Substitutions in an antibody Fv designed against a bacterial sterol-binding protein

The target was a bacterial sterol-binding protein with the sequence: MSLEDLQQKLAMKARTSPPLGKTVKFDLGADGALRIEGQTVLVDAGAPADTTITMTRVNFEKLLAGDLDPTLAFMTGKLKVAGDMGVAMKLSSLLED

The starting heavy and light variable domains were: VH: QVQLQQSGPELVRPGVSVKISCKGSGYTFTKYSLHWVKQSHAKSLEWIGVFKLRSGKTNYNQKFKGRATMTVDKSSSTAYMELARLTSEDSAIYYCARLIRNFEKGIGMAYWGQGTSVTVSS VL: DIVLTQSPASLAVSLGQRATISCRASESPDDDEPVAYNWFQQKPGQPPKLLISAASIRQSGVPARFIGSGSGTDFSLNIHPVEEDDTAMYFCQQYSLRPTTFGGGTKLEIK

The site was largely helical. In the starting model, the third heavy-chain loop covered a hydrophobic patch around target Leu72, Phe74 and Met89. Basic heavy-chain residues met target Asp69, Glu96 and Asp97, while light-chain aspartates paired with target Lys62 and Lys78. Below, binder residues carry the prefix H: (heavy) or L: (light), target residues carry none, and each chain is numbered sequentially.

All structures were computer-generated, and binding effects were predicted from them without any measurement. Each candidate was made from, and compared with, the best design so far, termed the baseline.

The L:Y95V form of the binder was predicted to grip the target less tightly. L:Tyr95 had rested against Leu72, which the shorter valine might not reach. The candidate could not be placed reliably, so this explanation remained tentative.

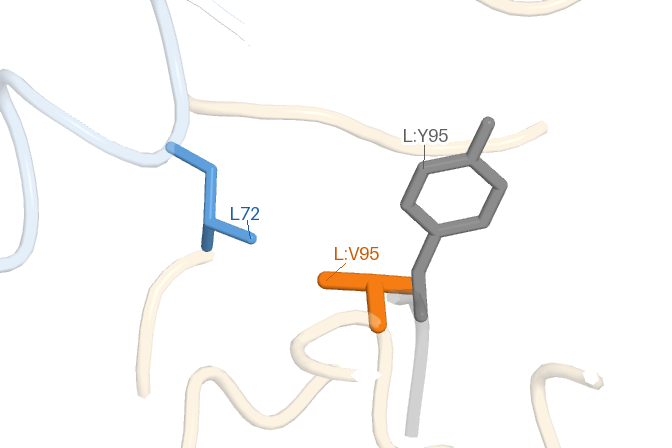
L:Y95V is shown with the old side chain in gray, the new one in orange and target Leu72 in blue. Only one of the repeated predictions is pictured each time, with dashes for its possible hydrogen bonds; the discussion ignores those that don't recur across predictions.

Next to the baseline, the H:K57R candidate was predicted to bind far worse. H:Lys57 had only grazed target Asp97, and arginine preserved its charge. With no dependable model of the new complex, the loss went unexplained.

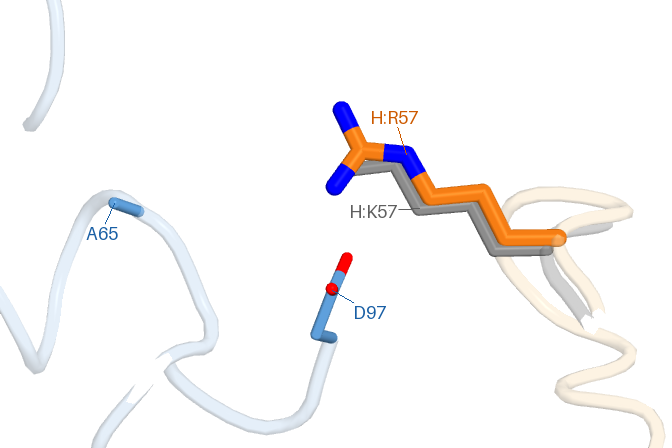
H:K57R is overlaid on the earlier pose with target Ala65 and Asp97.

The candidate combining L:I57L and L:L97M was computed to be a much weaker binder. L:Ile57 had brushed Met75, and L:Leu97 had lain against Asp67 and Leu68. The new binding geometry was uncertain, and neither substitution could be singled out.

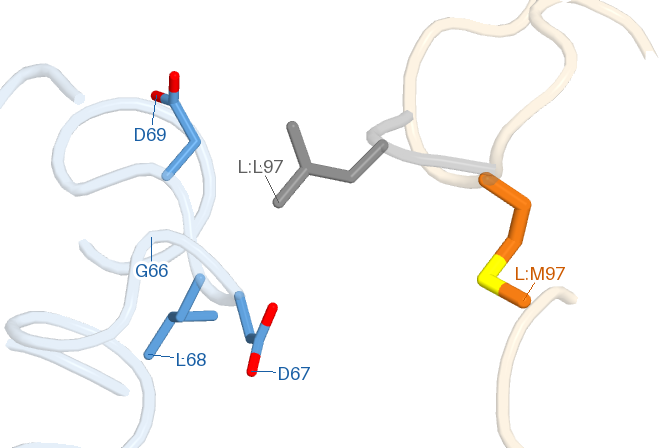
L:L97M is overlaid on the earlier pose with target Asp67, Leu68 and Asp69.

Modeling suggested that, upon L:L97D, the binder gained affinity, and this candidate became the baseline. The leucine's packing against Asp67 and Leu68 gave way to glancing contacts, which hardly explained the gain, especially for an acid placed near other acids. The benefit may have been indirect: H:Ser55 and H:Arg101 gained hydrogen bonds to target Asp97, although H:Lys52 lost its salt bridge there.

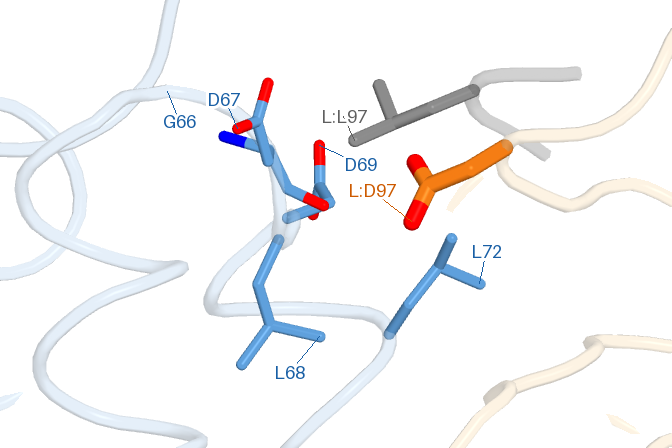
L:L97D is shown with target Asp67, Leu68, Asp69 and Leu72.

With H:R54K and H:K57R made together, binding was expected to improve, and both were carried forward. H:Lys54 kept the hydrogen bond to the Ser93 backbone and exchanged one to the Glu96 backbone for a salt bridge. H:Arg57 reached well beyond the lysine's marginal contact, bonding to the Ala65 backbone and pairing with target Asp67 and Asp97. These ion pairs plausibly outweighed the loss of one between L:Asp32 and Lys62. Since H:K57R had fared badly alone, its effect apparently depended on H:Lys54, L:Asp97 or both.

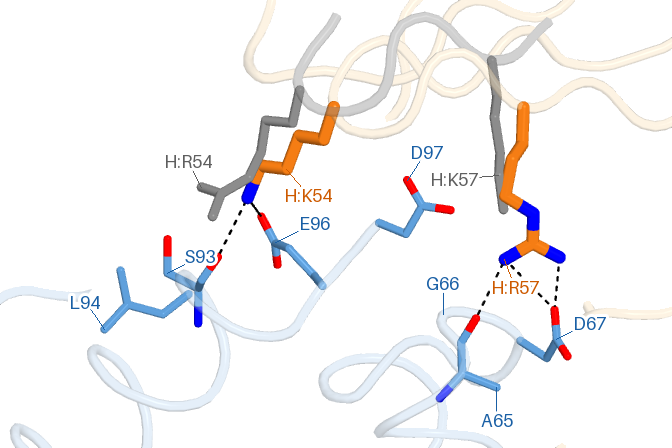
H:R54K and H:K57R are shown with target Ala65, Asp67, Ser93, Glu96 and Asp97.

The L:D97H form was predicted to hold the target less tightly. In this baseline L:Asp97 sat against Leu68, whereas histidine found no lasting partner. L:Pro34 also left Leu68 and L:Asp31 lost its backbone hydrogen bond to Lys78, suggesting a disturbance of the neighboring loop.

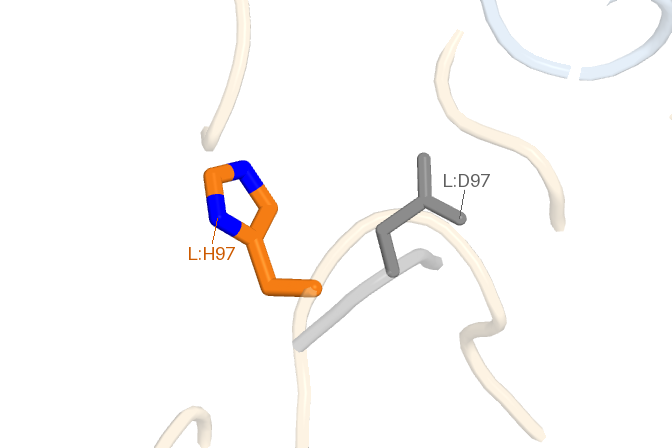
L:D97H is shown with the old binder overlaid on the new pose and no target residue near enough to draw.

Relative to the baseline, the candidate with H:F103L and L:D32T bound far worse in the prediction. H:Phe103 had spanned Thr71, Phe74, Met85, Met89 and Ser92, but leucine reached only Phe74 and Met89. L:Thr32 kept a backbone hydrogen bond to Lys62 while losing the aspartate's contacts with Thr56 and Val58. Poorer filling of the hydrophobic patch was a plausible cause, although the substitutions were not separated.

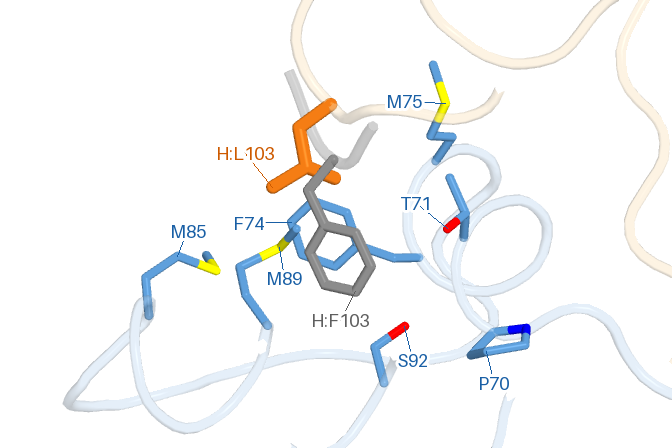
H:F103L is shown with target Thr71, Phe74, Met85, Met89 and Ser92.

As a variant of the baseline, L:S96N was computed to be a far weaker binder. L:Ser96 had lain at the very edge of Leu72. The larger amide may have crowded the loop, but the complex was too uncertain to show this.

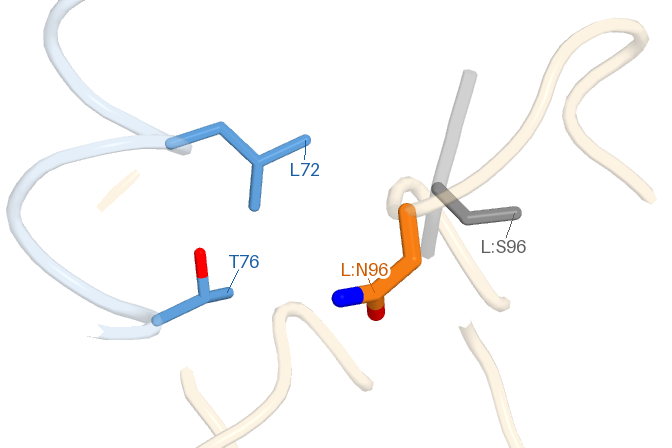
L:S96N is shown with target Leu72 and Thr76.

Modeling suggested that the reversion L:D97L cost much affinity. The aspartate had contacted Leu68, and no trustworthy arrangement emerged with leucine. The result agreed with the earlier preference for aspartate without revealing its cause.

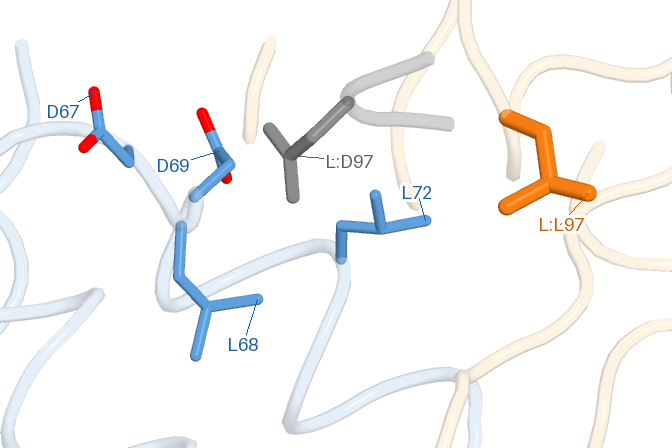
L:D97L is overlaid on the earlier pose with target Asp67, Leu68, Asp69 and Leu72.

Introducing H:E104L with L:P99S was expected to improve binding, and the pair entered the baseline. H:Glu104 had made no persistent contact, whereas leucine settled against Met89, a suitably nonpolar partner. Nearby, H:Phe103 added Pro70 and Leu79, and H:Ile107 shifted from Asp69 to Thr71. Neither proline nor serine at L:99 engaged the target steadily. Better hydrophobic packing was thus the simplest reading, though an indirect contribution from the serine remained possible.

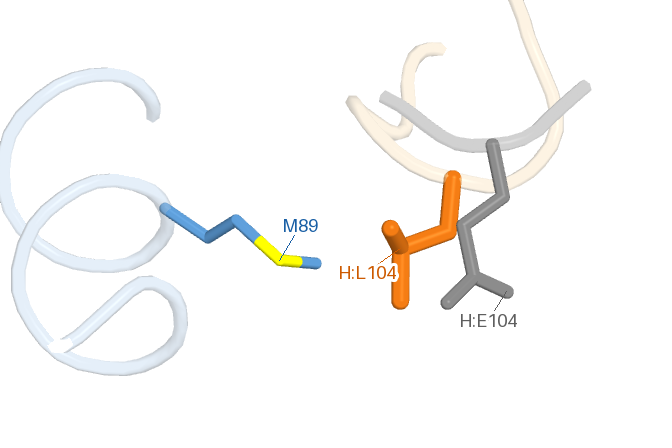
H:E104L is shown with target Met89.

The form carrying H:K52Y and L:P34D was predicted to grip far less tightly. H:Tyr52 lay against target Asp97 as the lysine had, but without a complementary charge. L:Asp34 gave up the proline's contact with Leu68 while gaining a hydrogen bond to Thr76 and a salt bridge to Lys78. Elsewhere, the bridges from H:Lys54 to Glu96 and from H:Arg57 to Asp67 disappeared, perhaps outweighing those gains.

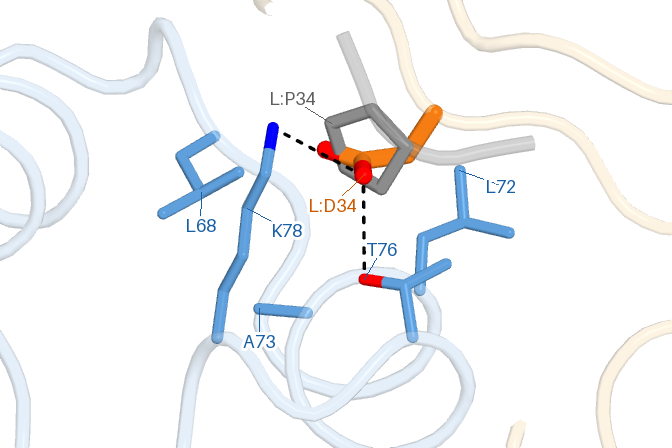
L:P34D is shown with target Leu68, Leu72, Thr76 and Lys78.

Next to the baseline, the H:K52Y and L:A36S candidate was modeled as binding far worse. Tyrosine again kept the contact with target Asp97, and serine, like alanine, only skimmed Leu72. However, H:Lys54 again lost its bridge to Glu96, and L:Ala54 left Met75. The recurrence cast suspicion on a bulky, neutral ring in the basic loop, although H:K52Y was never examined alone.

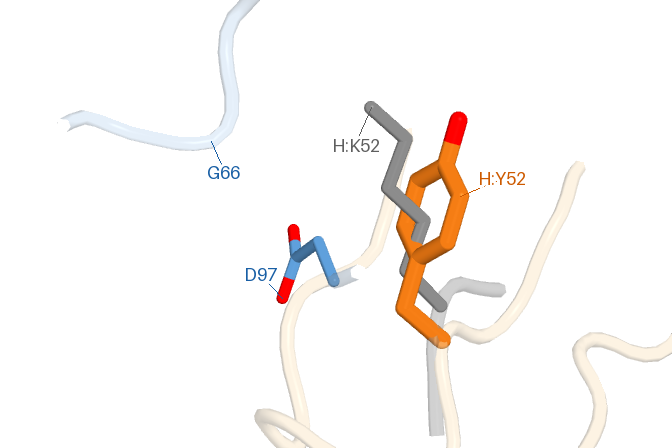
H:K52Y is shown with target Gly66 and Asp97.

The candidate pairing L:P34D with L:R98K was computed to be about as effective a binder as the baseline, which was retained. L:Asp34 kept the proline's contacts with Leu68 and Leu72, left Thr76 and paired with Lys78. L:Lys98 bonded to the backbone of Asp67, a residue the arginine had scarcely reached. Loss of the bridge between L:Asp32 and Lys62 may have offset these additions.

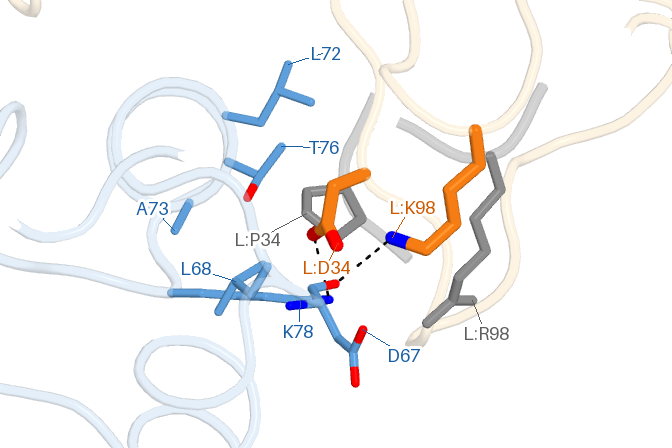
L:P34D and L:R98K are shown with target Asp67, Leu68, Leu72, Thr76 and Lys78.

Modeling indicated that, upon H:S55I, the binder lost a great deal of affinity. H:Ser55 had hydrogen-bonded to target Asp97 through both backbone and side chain, whereas isoleucine merely pressed against it. H:Arg57 and H:Arg101 also lost polar links to that residue. A branched, nonpolar group apparently disrupted the network around the target's acidic end.

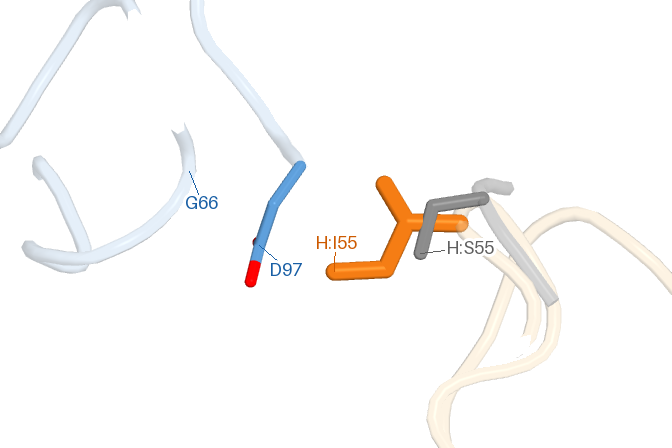
H:S55I is shown with target Gly66 and Asp97.

With L:P34D and L:A36S together, binding was expected to be compromised. L:Asp34 engaged Thr76 and Lys78 but abandoned Leu68 and Leu72, while position L:36 remained peripheral to Leu72. H:Leu104 also parted from Met89, and L:Asp32 lost its bridge to Lys62. The new polar contacts seemed insufficient to repay the lost packing.

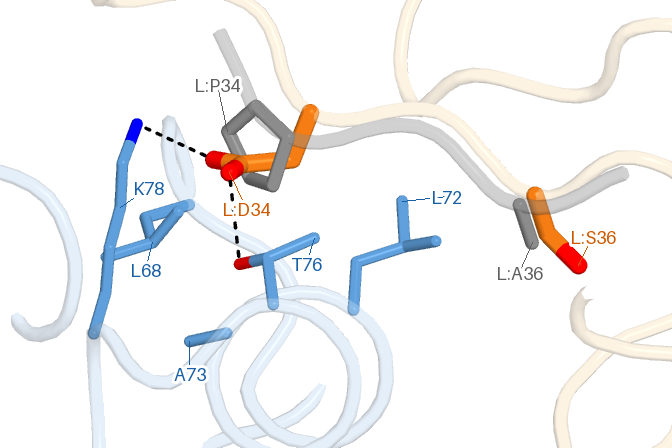
L:P34D and L:A36S are shown with target Leu68, Leu72, Thr76 and Lys78.

The L:R98K form was predicted to grip about as tightly as the baseline and was not adopted. Lysine preserved the charge and turned a faint contact with Asp67 into a hydrogen bond to its backbone, apparently with little net benefit. This also suggested that L:P34D had been roughly neutral when paired with it.

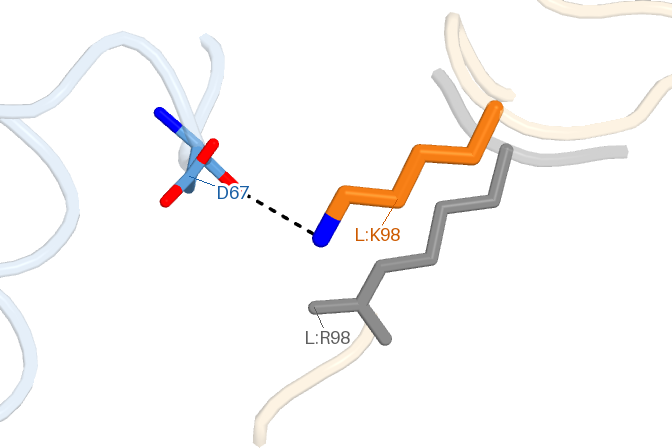
L:R98K is shown with target Asp67.

Compared with the baseline, the H:K54R and L:P34D candidate was predicted to bind worse. H:Arg54 bonded to the backbones of Ser93, Leu94 and Glu96 but lacked the lysine's salt bridge to Glu96. L:Asp34 lost the Leu68 contact and again paired with Lys78, while the bridge from L:Asp32 to Lys62 disappeared. Extra backbone bonds may have been a poor exchange for the ion pair, but either substitution could have been responsible.

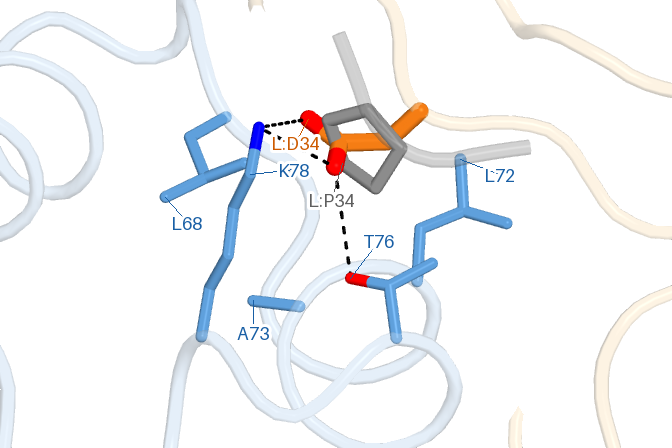
L:P34D is shown with target Leu68, Leu72, Thr76 and Lys78.

The candidate bearing H:I107W and L:Y95K was computed to be a much weaker binder. Tryptophan retained the isoleucine's contacts with Thr71 and Leu72 and added a hydrogen bond to Asp69, while L:Lys95 largely relinquished the tyrosine's packing against Leu72. H:Phe103 lost Pro70 and Leu79, and H:Lys54 lost its bridge to Glu96. Crowding by the indole and a charge beside Leu72 could each have contributed.

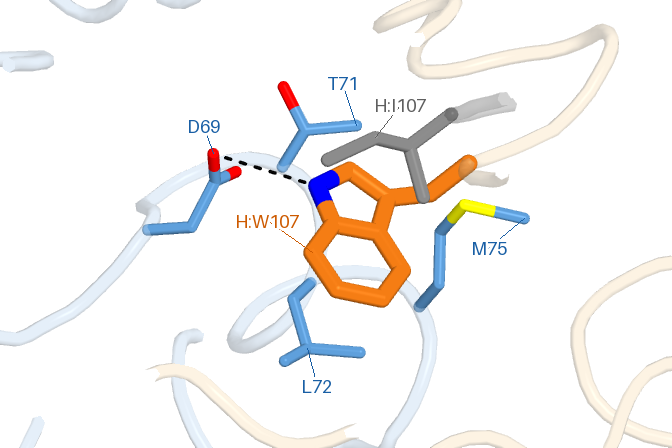
H:I107W is shown with target Asp69, Thr71, Leu72 and Met75.

The best design overall carried H:R54K, H:K57R, H:E104L, L:L97D and L:P99S. It was predicted to bind far better than the starting Fv, and its interface was modeled with confidence.

Its sequences were: VH: QVQLQQSGPELVRPGVSVKISCKGSGYTFTKYSLHWVKQSHAKSLEWIGVFKLKSGRTNYNQKFKGRATMTVDKSSSTAYMELARLTSEDSAIYYCARLIRNFLKGIGMAYWGQGTSVTVSS VL: DIVLTQSPASLAVSLGQRATISCRASESPDDDEPVAYNWFQQKPGQPPKLLISAASIRQSGVPARFIGSGSGTDFSLNIHPVEEDDTAMYFCQQYSDRSTTFGGGTKLEIK

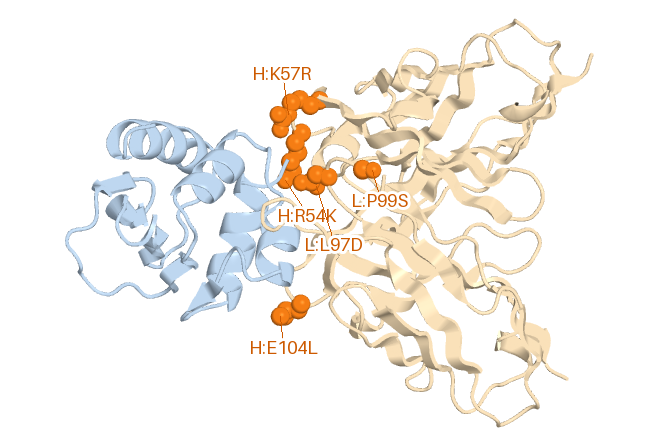
The final complex is shown with the target in pale blue, the binder in pale orange and side chains differing from the start as orange spheres.

Taken together, the predictions favored a hydrophobic center flanked by complementary charges. The center was best served by aromatic H:Phe103 against Phe74 and its neighbors, aliphatic H:Leu104 on Met89, and H:Ile107, L:Tyr95 and L:Pro34 around Leu72. The acidic flank of target Asp67, Asp69, Glu96 and Asp97 suited the basic side chains of H:Lys52, H:Lys54, H:Arg57 and H:Arg101, with small, hydrogen-bonding H:Ser55 among them. On the other flank, L:Asp32 paired with Lys62 and L:Asp31 made a backbone hydrogen bond to Lys78. Aspartate was also preferred at L:97, despite the like charge of nearby Asp69.

The predictions disfavored isoleucine at H:55, valine at L:95, asparagine at L:96, and histidine or leucine at L:97. Tyrosine at H:52, a smaller residue at H:103 and a bulkier one at H:107 also appeared best avoided, though that evidence came only from paired substitutions. An added hydrogen bond or salt bridge did not by itself ensure a predicted gain, particularly when existing packing or the network around target Glu96 and Asp97 suffered in exchange.